Designing a minibinder against a DUF4783 protein

A phenylalanine on a beta strand offers its ring to a binder, amid a patch of greasy side chains and backbone available for hydrogen bonding. This is our site on the target, a DUF4783 domain-containing protein from a Flavobacteriales bacterium.

Target sequence: MTVASALIYFQFFFFGFLYPVDLPYTQIEKSFEANNSEYIISNCEEIVLLDLEGDEGIYNHSQATMVLNDFFSDYPKGDFEYTFQGKNSDEEIFSVASYQVLTNKFTVLFSFSKEENKIESIRISK

Starting binder, a helical protein of 64 residues: SEVEREFKKLMKEMKKDPDYKKVAERYEKEFESTSPEDLERKQQYLNLMQSVKENPDMLRFLLR

Co-folded model of the target and the binder:
């Protein structure tokens, strides 16, 4: 399957199965690769849960940006790749990705609000 | 197809574990066909299960 073919199937799959349209997947991916915490957090609800390596907190945008900046200061400019984008059986929207910096491979979990298409939580762990 | 074979293998393995049996039965019901759309979704669930195996404490709640 070529990259172009995969993109066509991916888009059709989302729209054909009542998947939320206009989720900011590409913006999140590019912001993560650029370590741009402000842009990542701009896609979040006013209050967002961050769980970074087991250090869980609930933050406003300013606080969340600082917390995520601390993570990127230790793990800059990694490779980000989505592994799953979809819903669970309870219609909760989530995405799973990997973020790899040298020998560190992190799993990243995004949970999204249904009504606002914004990130409610970001969890990052090895 | 390879995706179909791997998906059936995964569902069979998940059904052996009481923690995953219910979700495996749900995935089988949801993706009964071999349409290109269902094959792509099956591949995504194969990816998800691989991620859960690599990080079960973080991700296994997505399967319940």
């Amino acid at each position: 399957m070529t990259v172009a073919s995969a993109l066509i199937y991916f888009q059709f799959f989302f729209f054909g199965f009542l998947y939320p349209v206009d989720l900011p997947y590409t913006q999140i991916e590019k912001s993560f690769e650029a370590n741009n915490s402000e842009y990542i957090i701009s896609n979040c609800e006013e209050i967002v849960l961050l769980d970074l390596e087991g250090d869980e907190g609930i933050y406003n945008h300013s606080q969340a940006t600082m917390v995520l900046n601390d993570f990127f200061s230790d793990y800059p400019k990694g490779d980000f790749e989505y592994t799953f984008q979809g819903k669970n059986s309870d219609e909760e929207i989530f995405s799973v990705a990997s973020y790899q910096v040298l020998t560190n491979k992190f799993t990243v979990l995004f949970s999204f609000s249904k009504e606002e298409n914004k990130i409610e939580s970001i969890r990052i762990s090895k | 197809s390879e995706v179909e074979r791997e998906f059936k293998k995964l569902m069979k393995e998940m059904k052996k574990d009481p923690d995953y049996k219910k979700v495996a039965e749900r995935y089988e019901k949801e993706f009964e066909s071999t349409s290109p759309e269902d094959l792509e979704r099956k591949q995504q669930y194969l990816n998800l299960m691989q991620s859960v195996k690599e990080n079960p404490d973080m991700l296994r709640f997505l399967l319940r």

Every structure and binding effect here comes from calculation, not experiment. The binder's third helix lies against that phenylalanine, target F84, and its fourth covers target F94, V96, T107 and L109. Each step changes the binder and is compared with the reference, the best design so far.

What happens to binding if we go with E to D at position 40? It is predicted to improve greatly. Neither side chain, on the third helix, holds a steady target contact, so the effect is presumably indirect. The pose shifts: binder Q44 gains a hydrogen bond to the backbone of target Q85, and binder N55 and D57 bond to target S125, while binder M58 leaves target R123, I124 and S125. This design becomes the reference.

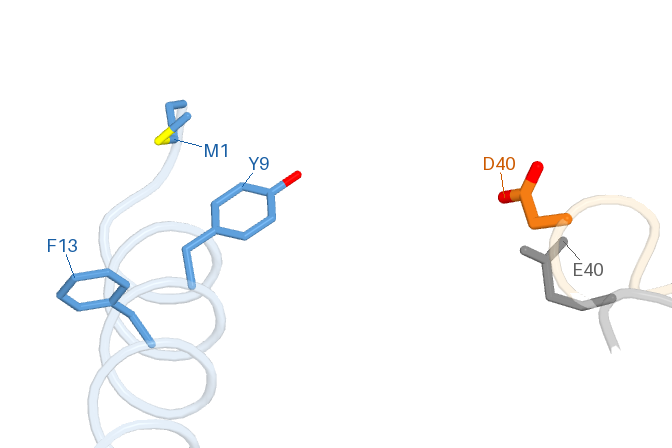
E to D at position 40 with target M1, Y9 and F13; in the close-ups, old side chains are gray, new ones orange and target residues blue. Each close-up shows one of several predicted models, with close polar atoms joined by dashes; some don't hold up in repeat predictions, and the text doesn't count them.

After R to L at position 41, L to I at 48 and L to V at 62, does the binder hold on more or less avidly? Far less avidly, the modelling suggests. Leucine cannot make the hydrogen bond that binder R41 gave to the backbone of target Q85. Binder I48 still meets target F84 and F94, and V62 still meets F94, though their branched shapes may fit less well. The reference stays.

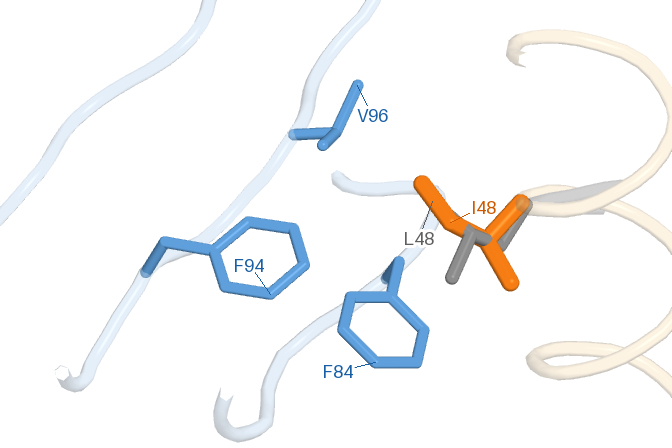
L to I at position 48, with target F84, F94 and V96.

What is the predicted effect of R to I at position 26, E to D at 32 and L to E at 39? Negative. Position 26, on the second helix, merely trades a brush with target N88 for one with S89, and the other two make no steady contact. These contacts do little to explain the decline, and we drop the changes.

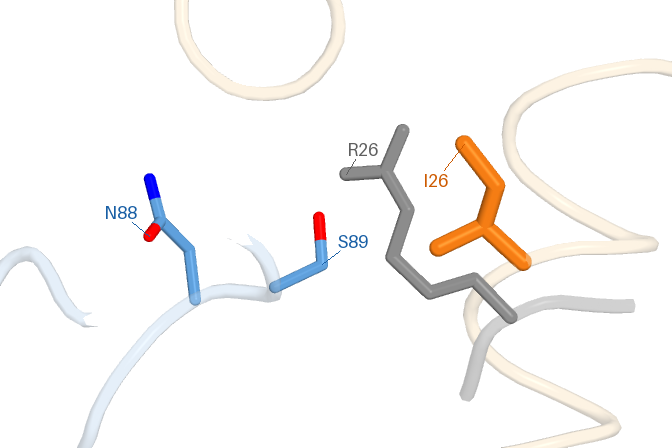
R to I at position 26, with target N88 and S89.

Can you tell me what R to E at position 26, N to E at 47 and L to F at 48 do to affinity? They lower it sharply, by prediction. Binder E26 rests on target S89 and F48 extends its reach to target V96, but E47 loses the asparagine's hydrogen bond to the backbone of target T83. Binder Q44 also lets go of target F84 and Q85, so the bigger ring may be prying the helix from the strand. We keep the reference.

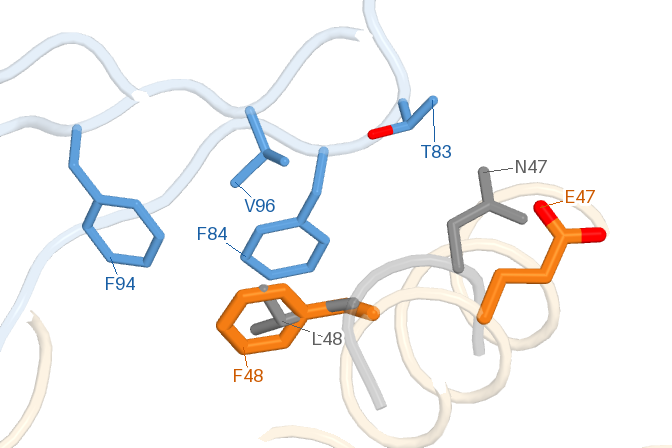
L to F at position 48 and N to E at 47, with target T83, F84, F94 and V96.

Would Y to H at position 45, N to D at 47 and F to Q at 61 take us backward or forward? Far backward, in the model. Binder H45 still lies on target F84, while Q61 keeps target L109 but loses E92 and F94. Binder D47 loses target T83; unlike asparagine, aspartate has no side-chain hydrogen to offer a backbone carbonyl. That may contribute, though the three changes cannot be separated, and none is kept.

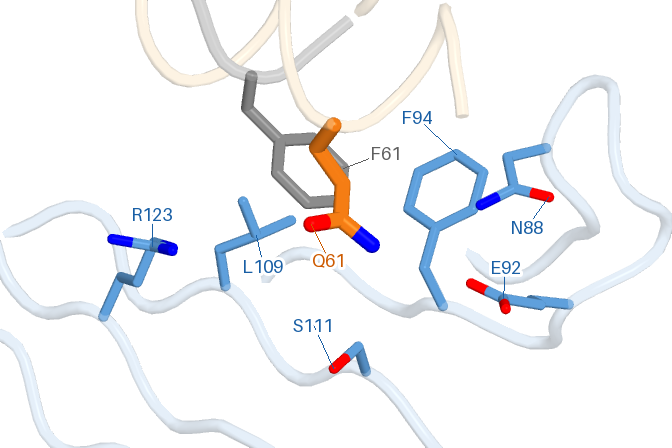
F to Q at position 61, with target residues including E92, F94 and L109.

With Q to K at position 44, D to H at 57 and L to M at 62, would you call the binder stronger or weaker? Much weaker, as computed. In the reference, binder Q44 lies on target F84 and bonds to the Q85 backbone, D57 bonds to target S125, and L62 covers target F94. The variant has no reliable placement, so we cannot say which contact gives way. We set it aside.

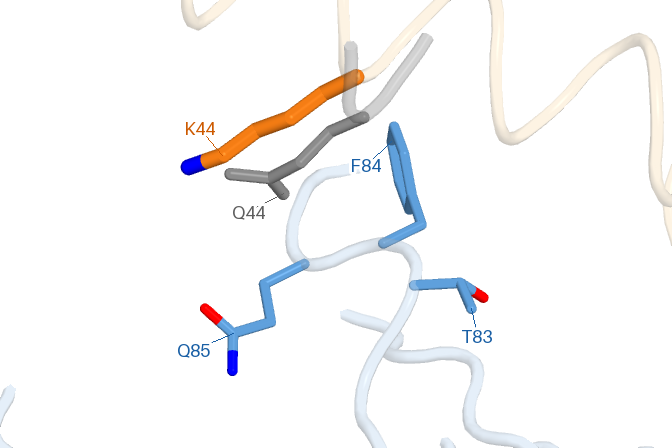
Q to K at position 44, with target T83, F84 and Q85.

What happens if we try R to I at position 41, Q to P at 44 and N to E at 55? Predicted binding gets much weaker, and again the pose is uncertain. Neither isoleucine nor proline can supply the side-chain bonds that binder R41 and Q44 made to the backbone of target Q85, and proline tends to disrupt a helix. Binder N55, bonded to target T107 and S125, is replaced too. The reference holds.

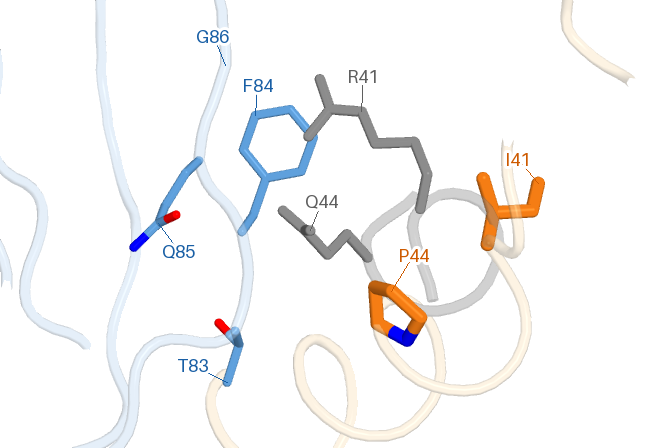
Q to P at position 44 and R to I at 41, laid onto the reference pose, with target T83, F84, Q85 and G86.

After Y to E at position 45, L to F at 48 and L to I at 62, is binding more or less avid? Far less, the prediction says, with no trustworthy arrangement of the complex. The original residues together cover target F84 and F94. A charge beside F84 and altered shapes over both rings plausibly spoil that greasy fit. We discard these changes.

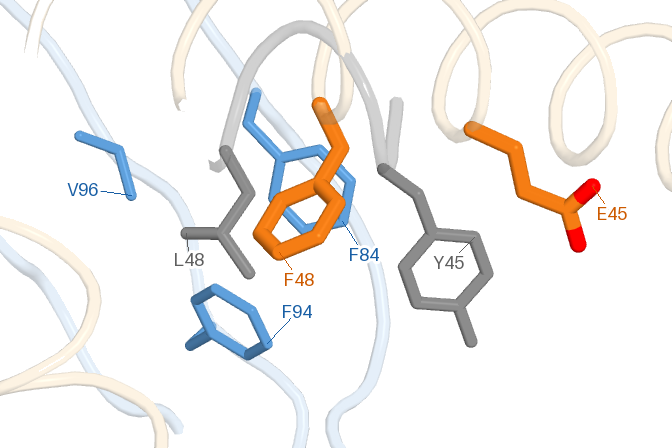
L to F at position 48 and Y to E at 45, with target F84, F94 and V96.

How would you sum up Y to T at position 27, M to F at 58 and F to V at 61? Negative, by calculation. Binder T27 gives up light contact with target K87, N88 and F94. The rigid F58 keeps target T107 and L109 but misses V96, which the flexible methionine reached. Binder V61 keeps target F94 and L109, loses E92 and bonds to N88 through its backbone. The reference is unchanged.

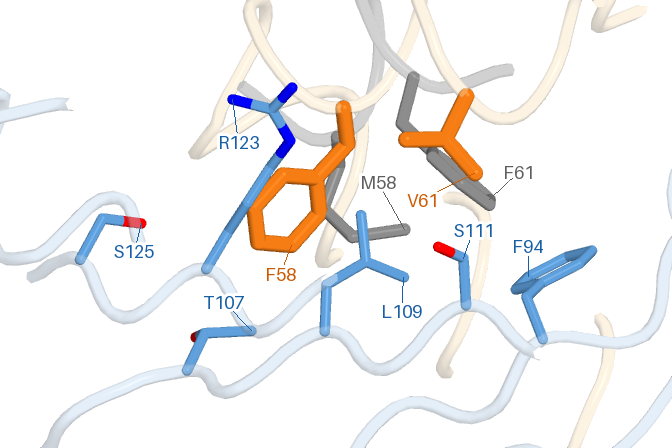
F to V at position 61 and M to F at 58, with the old binder laid onto the new pose, beside target residues including F94, T107 and L109.

What does L to V at position 48 do to affinity on its own? It lowers predicted affinity a great deal. Valine still touches target F84 and F94, but it is shorter, branches close to the backbone and is less at home in a helix. Touching the same neighbours, we may infer, does not guarantee leucine's fit. Leucine stays.

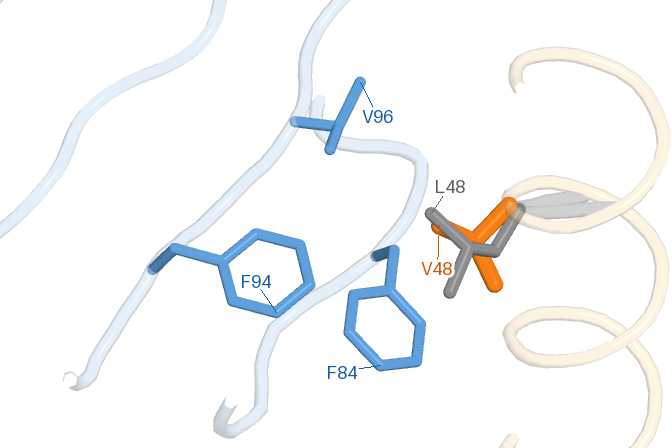
L to V at position 48, with target F84, F94 and V96.

Would Y to S at position 27, Y to L at 45 and L to W at 62 be a move backward or forward? Backward; modelled binding worsens. Binder W62 spreads from target F94 onto L109 and S111, but L45 only grazes target F84, S27 makes no steady contact, and the pose shifts. Whatever the tryptophan adds may be outweighed by losing the tyrosines. Nothing carries forward.

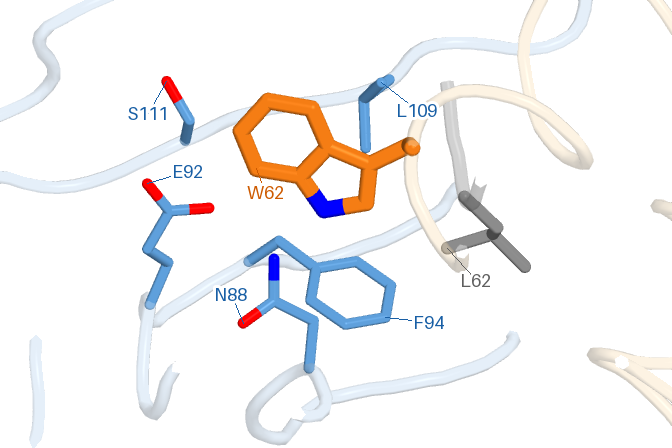
L to W at position 62, with target residues including F94, L109 and S111.

Do R to E at position 26, L to F at 48 and R to K at 60 make a stronger or weaker binder? A far weaker one is predicted. Binder E26 bonds to the backbone of target S89, position 60 stays clear, and F48 again reaches target V96. This time binder N47 is unchanged, yet it loses target T83, and Q44 loses its bond to target Q85. That adds to the suspicion that phenylalanine is too bulky here. The reference stands.

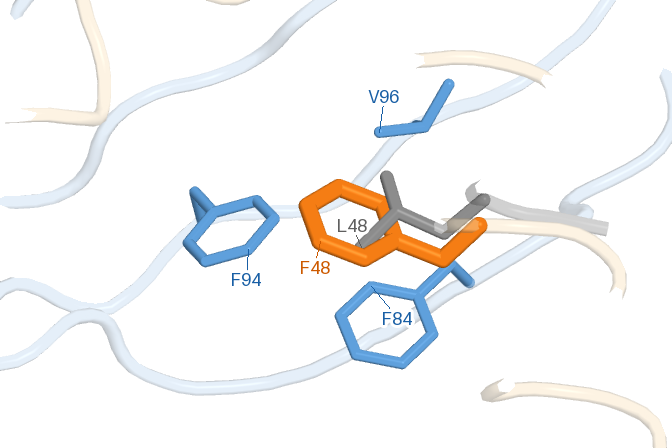
L to F at position 48, with target F84, F94 and V96.

What becomes of binding with N to D at position 47, L to R at 48 and F to D at 61? It is expected to weaken greatly, and no dependable pose emerges. The amide that bonded to target T83 is gone, and charges replace side chains that lay on target F84, F94 and L109. Burying charge against such a surface is usually costly. We leave these behind.

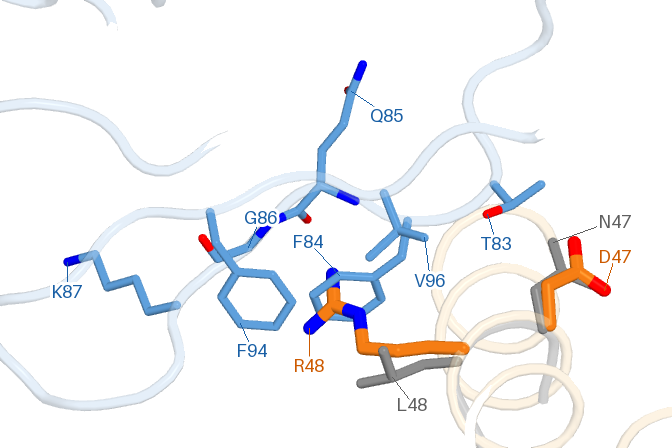
L to R at position 48 and N to D at 47, laid onto the reference pose, with target residues including T83, F84 and F94.

After N to Q at position 55, does the binder bind more or less avidly? Apparently neither; predicted binding is about the same. The longer amide, in the loop before the fourth helix, keeps the hydrogen bond to target S125 and loses the one to T107. Binder D57 also loses its bond to S125, so neither lost bond seems essential. We stay with asparagine.

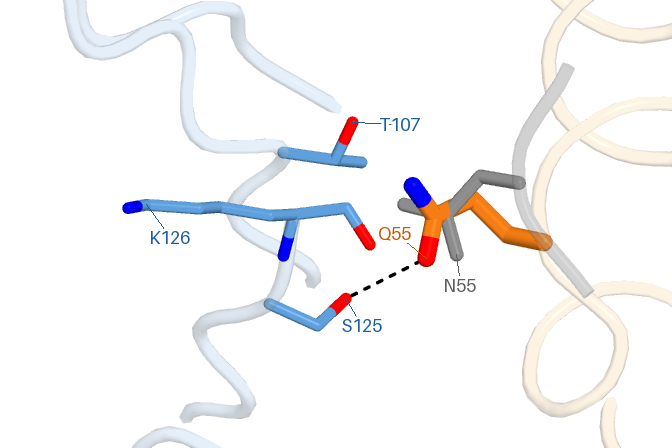
N to Q at position 55, with target T107, S125 and K126.

What is the computed effect of F to V at position 61 alone? Neutral. Valine keeps target L109, loses E92 and F94, and makes a backbone hydrogen bond to N88. The ring seems dispensable, which points to positions 27 and 58 for the earlier decline that included this change. The reference keeps F61.

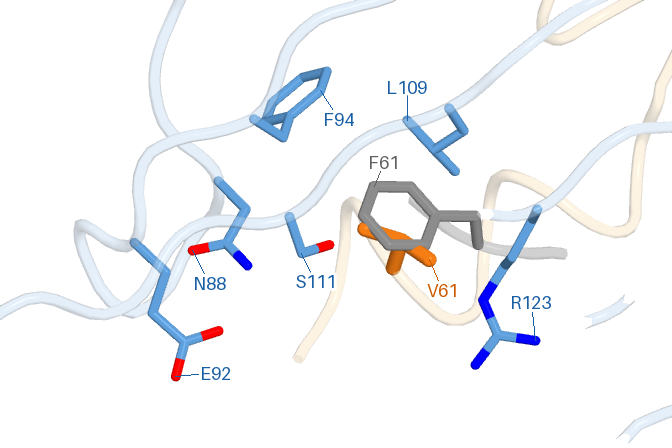
F to V at position 61, with target residues including N88, E92, F94 and L109.

And what does P to S at position 36 do to affinity? It leaves it roughly unchanged in the model. Neither residue in this binder loop has a steady target contact, and proline's stiffness appears unnecessary. With nothing gained, proline remains.

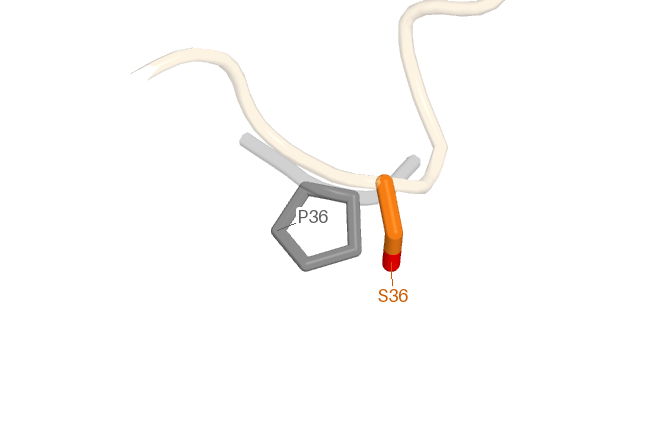
P to S at position 36, with no target residue close enough to draw.

Would V to I at position 3, K to Q at 16 and L to F at 59 take us backward or forward? Forward; predicted binding improves. Positions 3 and 16, on the first helix, stay off the target. In the reference L59 has no steady contact either, but F59 lies on target V96 and T107. Binder M58 leaves V96 and regains target R123, I124 and S125. The ring probably fills space that leucine left open, though it is not tested alone. All three changes enter the reference.

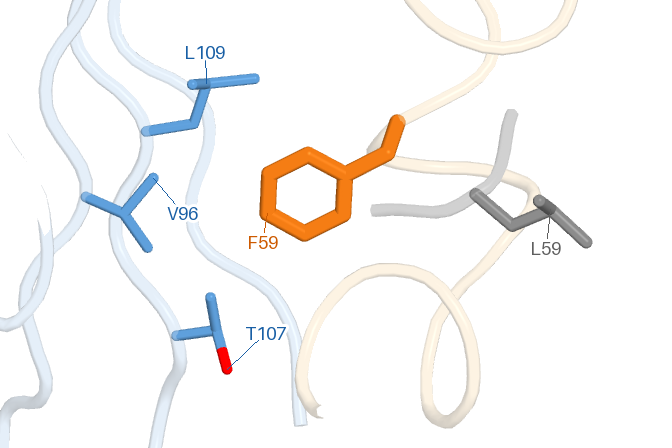
L to F at position 59, with target V96, T107 and L109.

This is the best design overall, with a confidently modelled interface and predicted binding far better than at the start. It carries V to I at position 3, K to Q at 16, E to D at 40 and L to F at 59.

Final binder: SEIEREFKKLMKEMKQDPDYKKVAERYEKEFESTSPEDLDRKQQYLNLMQSVKENPDMFRFLLR

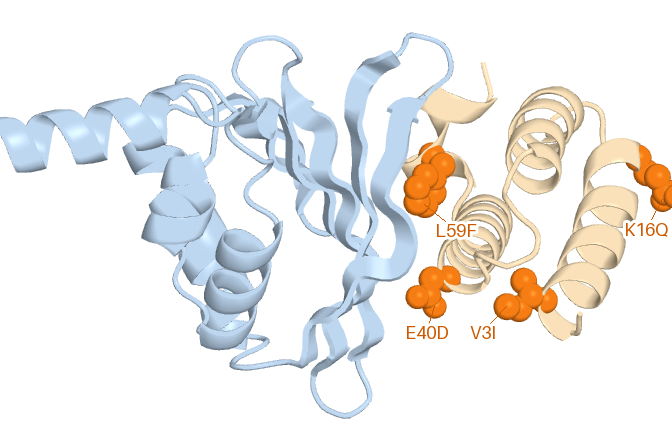
The whole final complex, with the target pale blue, the binder pale orange and side chains that differ from the start as orange spheres.

So what does this target want? The predictions favor a well-fitted greasy centre, above all leucine at binder position 48 against target F84 and F94. On evidence from combined changes, they also favor Y45 on target F84, L62 on F94, a flexible M58 across T107, L109 and R123 to S125, and an aromatic ring at 59 over V96 and T107. Along the strand, they favor hydrogen-bond donors: binder R41 and Q44 for the backbone of target Q85, and N47 for that of T83. Aspartate is preferred to glutamate at 40, apparently for its effect on the pose, while positions 36, 55 and 61 each tolerate a substitute. The designs that fare worst in prediction reshape position 48, put charge on the greasy patch or remove those backbone bonds.